# Mutating a nanobody against a Campylobacterales chemotaxis protein

A phenylalanine is the lone aromatic residue at this mostly helical site on a Campylobacterales chemotaxis protein, where it keeps company with aliphatic and acidic side chains. The binder is a nanobody, numbered sequentially rather than by an antibody scheme.

Target sequence, possibly a single domain: MAIDNSSYDSLENTYVKIQEFFDKNQLKAEHSAMIVKHEELAELLESFDVEALEEQSKDINALHKQLDEIKEVSEKIVENLNDVGDSVSSATKVASGLDEVFLKITKIIV

Starting nanobody: DVQLVESGGGLVQPGGSLRLSCAASESDLSGYSIAWYRQGPGEQRELVAVIINEDLTAYADSVKGRFTISRDNAKNMVYLLMSNLRPEDTAVYYCNRWGGDPWGQGTQVTVSS

All structures and binding outcomes here are computed, not measured. Each trial mutates the template, meaning the best nanobody so far, and is compared with it.

## Trial 1: G31M, Y32K, T57N

Q: Are G31M, Y32K and T57N gain-of-affinity mutations?

A: No, predicted affinity falls sharply, and the template stays. In CDR1, Tyr32 rests against target Val36, while Gly31 and CDR2's Thr57 only graze the target. The variant has no reliable pose, and no single mutation can be blamed.

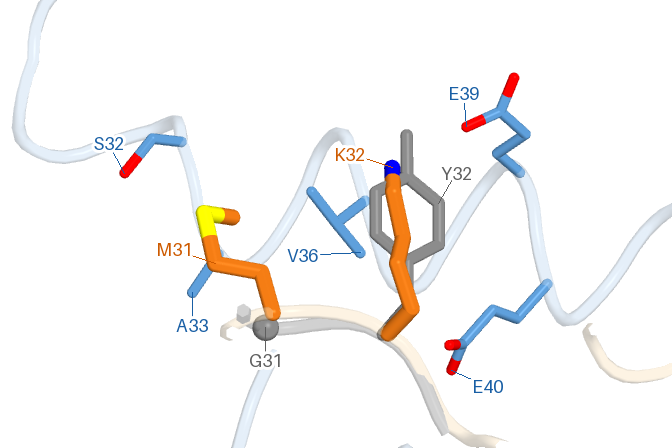
Y32K and G31M overlaid on the template's pose near target Val36 and Glu40, with old side chains gray, new ones orange and target residues blue. Dashes in these pictures mark polar contacts in a single prediction; the description keeps to bonds found in a majority of the models.

## Trial 2: Y32V, V50L, W98M

Q: Would Y32V, V50L and W98M hurt how the binder sticks?

A: Yes, they are predicted to hurt badly. Besides Tyr32, they replace Val50 in CDR2, which meets target Thr106, and Trp98 in CDR3, which lies against target Leu44, Phe102 and Ile105. All remain hydrophobic, yet no dependable complex forms, so shape may matter.

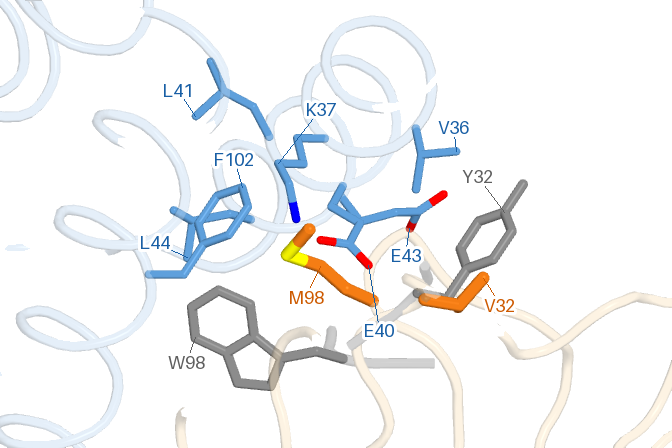
W98M and Y32V on the template's pose, near target Val36, Leu44 and Phe102.

## Trial 3: Y32P

Q: Does the Y32P variant hold the target more tightly?

A: Seemingly not; its modelled grip loosens greatly. This mutation alone leaves the pose uncertain. Proline removes the aromatic ring beside target Val36 and may also distort CDR1.

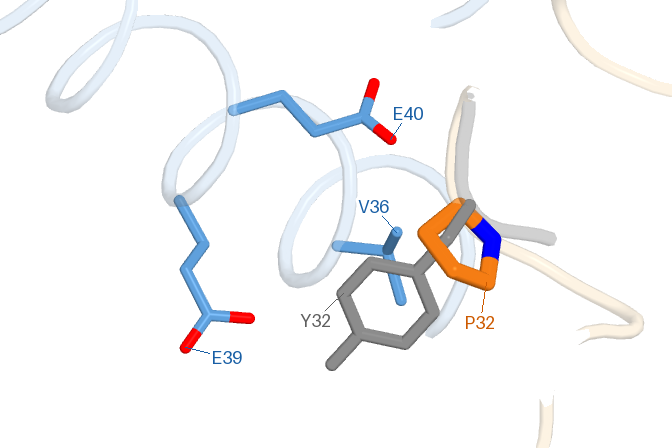
Y32P on the template's pose, near target Val36, Glu39 and Glu40.

## Trial 4: Y32K, T57L

Q: Could Y32K and T57L weaken the interaction?

A: Yes, a large weakening is predicted, with no settled pose. Thr57 only brushes target Leu103. Lysine might seem suited to the target's nearby glutamates, but it lacks Tyr32's flat packing surface.

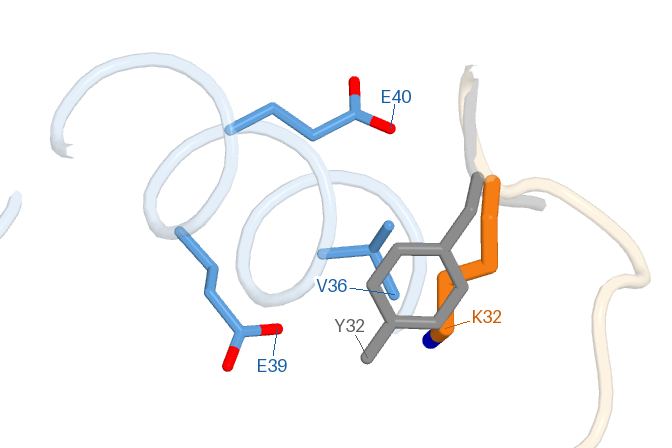
Y32K on the template's pose, near target Val36, Glu39 and Glu40.

## Trial 5: V50T, Y59I, W98Y

Q: Do V50T, Y59I and W98Y bring a gain of affinity?

A: No, computed affinity drops steeply, and placement is unreliable. Threonine adds polarity opposite target Thr106, and tyrosine offers target Phe102 a smaller ring than Trp98 does. CDR2's Tyr59 only skims target Val110. Their effects cannot be separated.

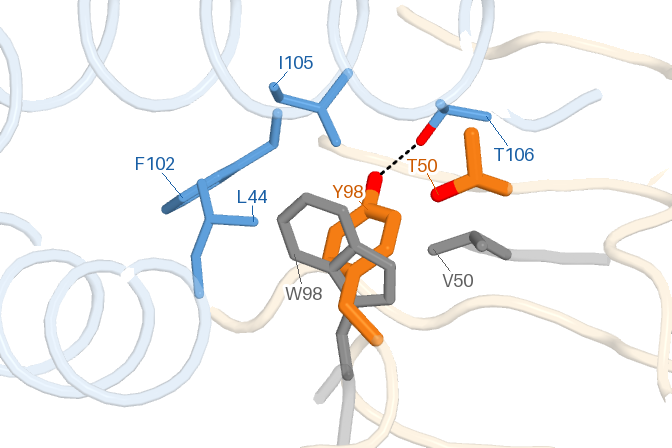
W98Y and V50T near target Leu44, Phe102, Ile105 and Thr106.

## Trial 6: Y32N, N53K

Q: Would Y32N and N53K hurt binding?

A: Yes, severe harm is predicted. In CDR2, Asn53 hydrogen-bonds to target Asp99. Lysine could in principle pair with that acid, but with Tyr32 also gone, no trustworthy pose emerges.

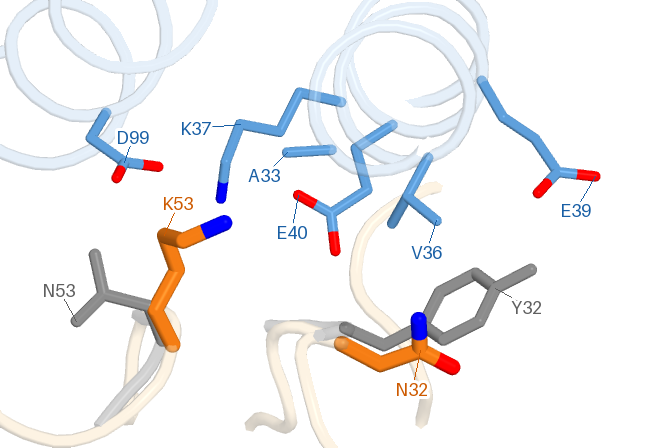
N53K and Y32N on the template's pose, near target Val36 and Asp99.

## Trial 7: Y32N

Q: Does the Y32N variant hold on more tightly?

A: Seemingly not; its predicted grip is far looser, its position unresolved. Small, polar asparagine probably cannot cover target Val36 as tyrosine does. This mutation alone could account for trial 6.

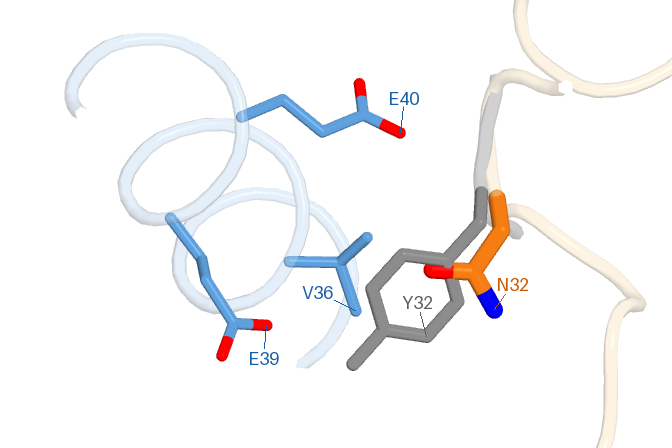
Y32N on the template's pose, near target Val36, Glu39 and Glu40.

## Trial 8: Y32H, Y59I

Q: Could Y32H and Y59I weaken the interaction?

A: Yes, the prediction is much weaker, without a credible pose. Histidine keeps a ring opposite target Val36, but a smaller, more polar one. Y59I may also contribute.

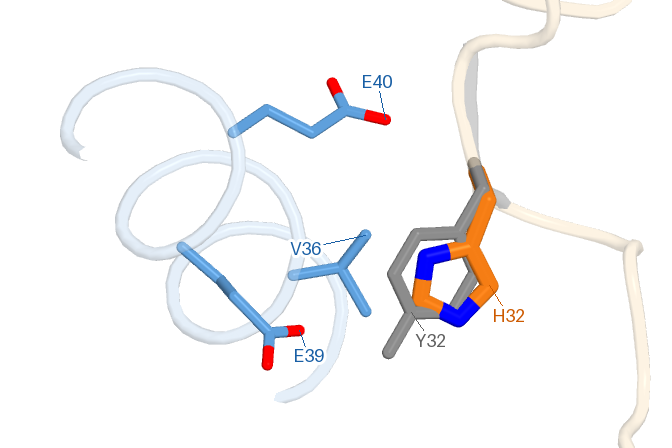
Y32H on the template's pose, near target Val36, Glu39 and Glu40.

## Trial 9: G31N, S33A, A58V

Q: Are G31N, S33A and A58V gain-of-affinity mutations?

A: No, predicted affinity plunges, and the pose is doubtful despite Tyr32 remaining. Ser33 in CDR1 hydrogen-bonds to target Glu40, and alanine lacks its hydroxyl. Valine may crowd target Thr106, which CDR2's Ala58 touches. Neither explanation is tested apart from G31N.

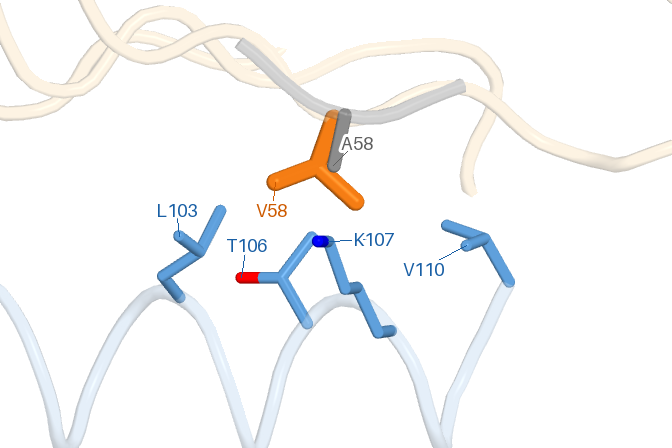
A58V on the template's pose, near target Thr106 and Val110.

## Trial 10: G31D, Y32K, G100S

Q: Would G31D, Y32K and G100S hurt how the binder sticks?

A: Yes, they are expected to hurt greatly; no convincing complex appears. Tyr32's ring is lost again, and aspartate brings negative charge near target Glu40. CDR3's Gly100 has only a glancing contact with target Glu43.

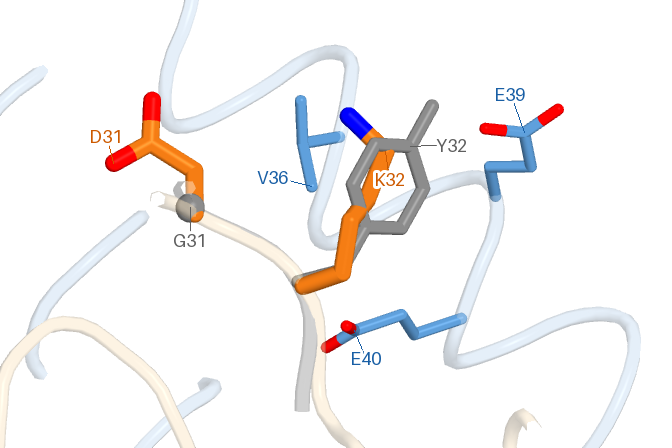
Y32K and G31D on the template's pose, near target Val36, Glu39 and Glu40.

## Trial 11: Y32N, A58L, G99Y

Q: Does the variant with Y32N, A58L and G99Y hold on more tightly?

A: Seemingly not; its computed grip is far weaker, with no firm pose. Y32N does this by itself, so little is learned about added bulk facing target Thr106 (A58L) or Glu43 (G99Y).

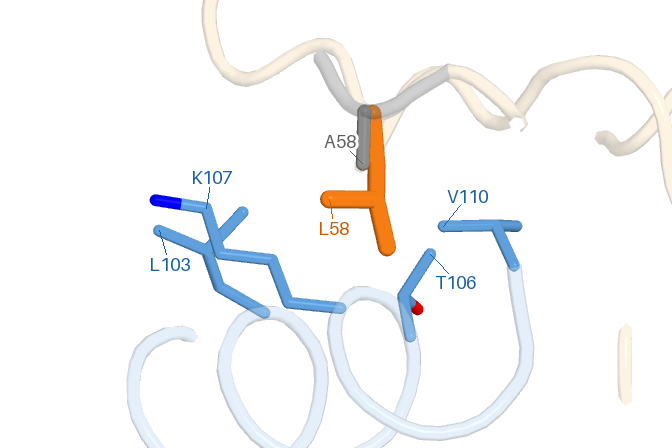
A58L on the template's pose, near target Thr106 and Val110.

## Trial 12: R97N

Q: Could R97N weaken the interaction?

A: Yes, it is predicted to weaken it drastically. Arg97 in CDR3 forms a salt bridge with target Glu39. Asparagine has neither the charge nor the reach, which probably explains why the pose becomes uncertain. The starting nanobody remains the template.

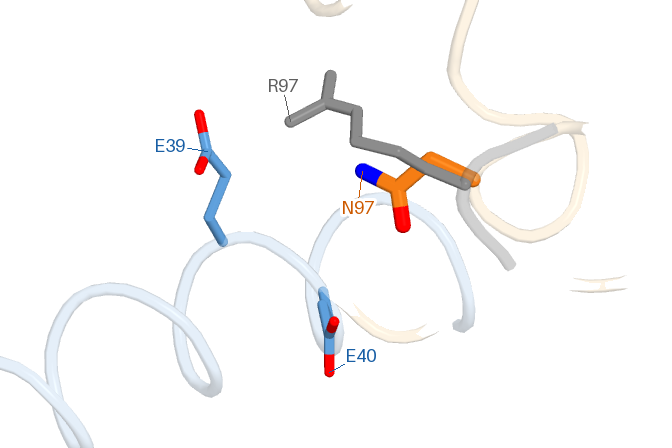
R97N on the template's pose, near target Glu39 and Glu40.

## Trial 13: G99L

Q: Is G99L a gain-of-affinity mutation?

A: Yes, predicted affinity improves, and this becomes the template. Gly99 in CDR3 only grazes target Glu43, whereas leucine settles against target Leu44, plausibly burying more hydrophobic surface. Binder Trp98 trades target Leu44 for Ile109, and binder Arg97 gains a salt bridge to target Glu43.

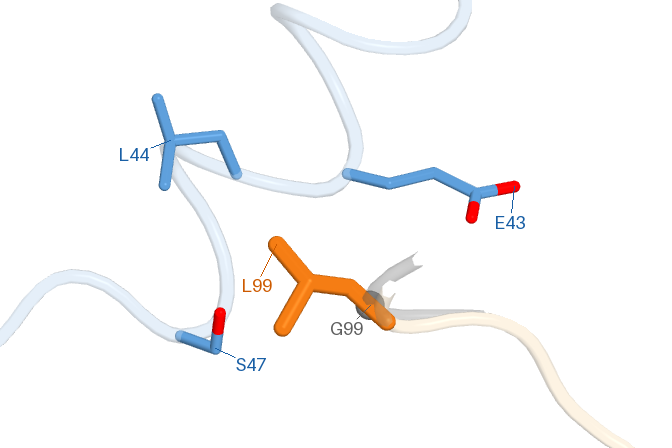
G99L near target Glu43, Leu44 and Ser47.

## Trial 14: Y59V

Q: Would Y59V hurt binding?

A: No, the prediction shows no real effect, so the template keeps Tyr59. Both side chains merely skim target Val110, suggesting that this ring contributes little.

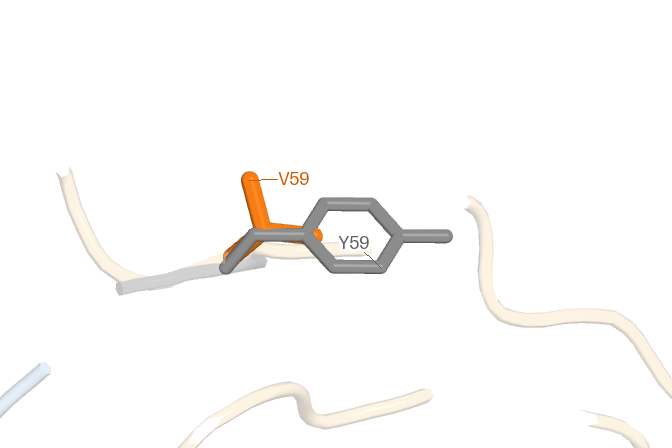
Y59V, with no target residue close enough to draw.

## Trial 15: S33T, N53T, D55E

Q: Does the variant with S33T, N53T and D55E hold on more tightly?

A: Seemingly yes; its modelled grip tightens, and all three mutations enter the template. Thr33 preserves Ser33's hydrogen bonding to target Glu40, including through the backbone. Thr53 gives up Asn53's bond to target Asp99, and position 55 in CDR2 has no steady target contact before or after. Binder Trp98 regains target Leu44, which may help, but the contacts single out no mutation.

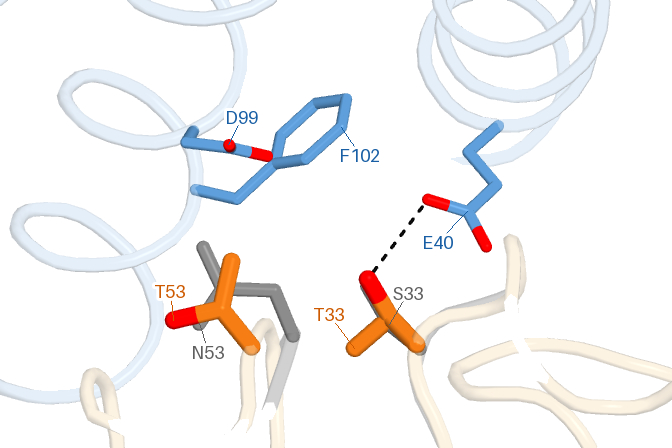
S33T and N53T near target Glu40, Asp99 and Phe102.

## Trial 16: G31R, T53S

Q: Could G31R and T53S weaken the interaction?

A: Yes, weaker binding is predicted, so neither is kept. Arg31 gains packing and a hydrogen bond with target Ser32, while Ser53, like threonine, only brushes target Asp99. However, binder Trp98 loses target Leu44 and binder Ala60 loses target Val110. These losses may outweigh the new contacts.

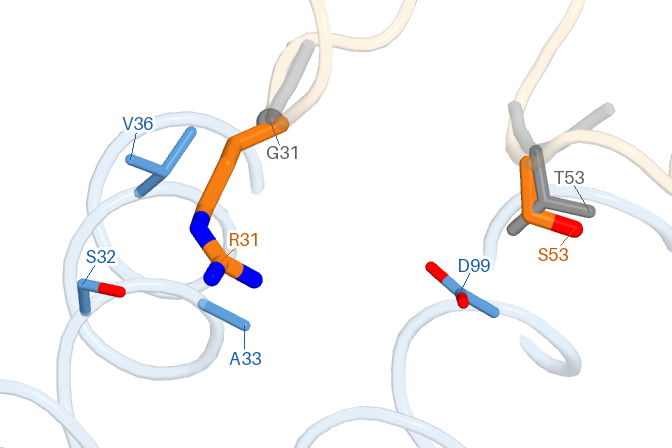
G31R and T53S near target Ser32, Ala33, Val36 and Asp99.

## Trial 17: G31F, A58S

Q: Do G31F and A58S bring a gain of affinity?

A: Yes, computed affinity rises, and both are kept. Where glycine scarcely made contact, Phe31 covers target Ser32, Ala33 and Val36, with a backbone hydrogen bond to target Lys37. Ala58 only grazes target Thr106 and Lys107 in this template; serine hydrogen-bonds to Thr106 and nestles against it and target Val110. Binder Ala60 again loses Val110, so that loss need not be decisive. Either mutation, or both, may supply the gain.

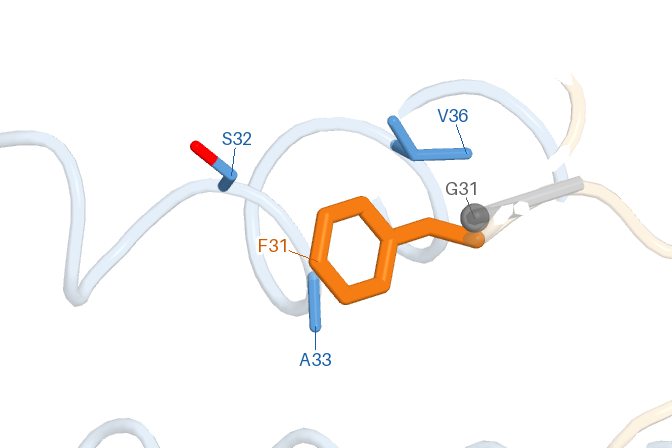
G31F near target Ser32, Ala33 and Val36.

## What the predictions favor

The best design carries G31F, S33T, N53T, D55E, A58S and G99L. It has a confidently modelled interface and is predicted to bind far better than the start.

Final nanobody: DVQLVESGGGLVQPGGSLRLSCAASESDLSFYTIAWYRQGPGEQRELVAVIITEELTSYADSVKGRFTISRDNAKNMVYLLMSNLRPEDTAVYYCNRWLGDPWGQGTQVTVSS

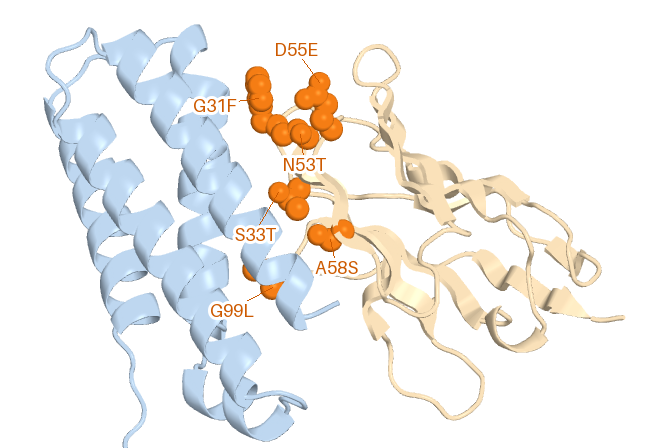
The final complex, with the target pale blue, the binder pale orange and mutated side chains as orange spheres.

The predictions favor broad hydrophobic coverage. Binder Trp98 spans target Leu44, Phe102, Ile105, Thr106 and Ile109, and binder Leu99 adds cover over Leu44. Binder Ile52 and Leu56 meet target Leu103, binder Val50 meets target Thr106, and framework Leu47 meets target Ile109 and Val110. Over target Val36, the predictions favor keeping Tyr32, with phenylalanine beside it at position 31.

For polar contacts, they favor a long, positive side chain at binder 97, finally paired with target Glu43, and small hydroxyl-bearing residues at binder 33 and 58, facing target Glu40 and Thr106. Binder Tyr59 and the hydrogen bond from position 53 appear dispensable.

The clearest things to avoid are replacing Tyr32 and removing Arg97. Shrinking Trp98, dropping the hydroxyl at 33 and putting larger aliphatic residues at 58 also look risky, though each was tried only alongside other mutations.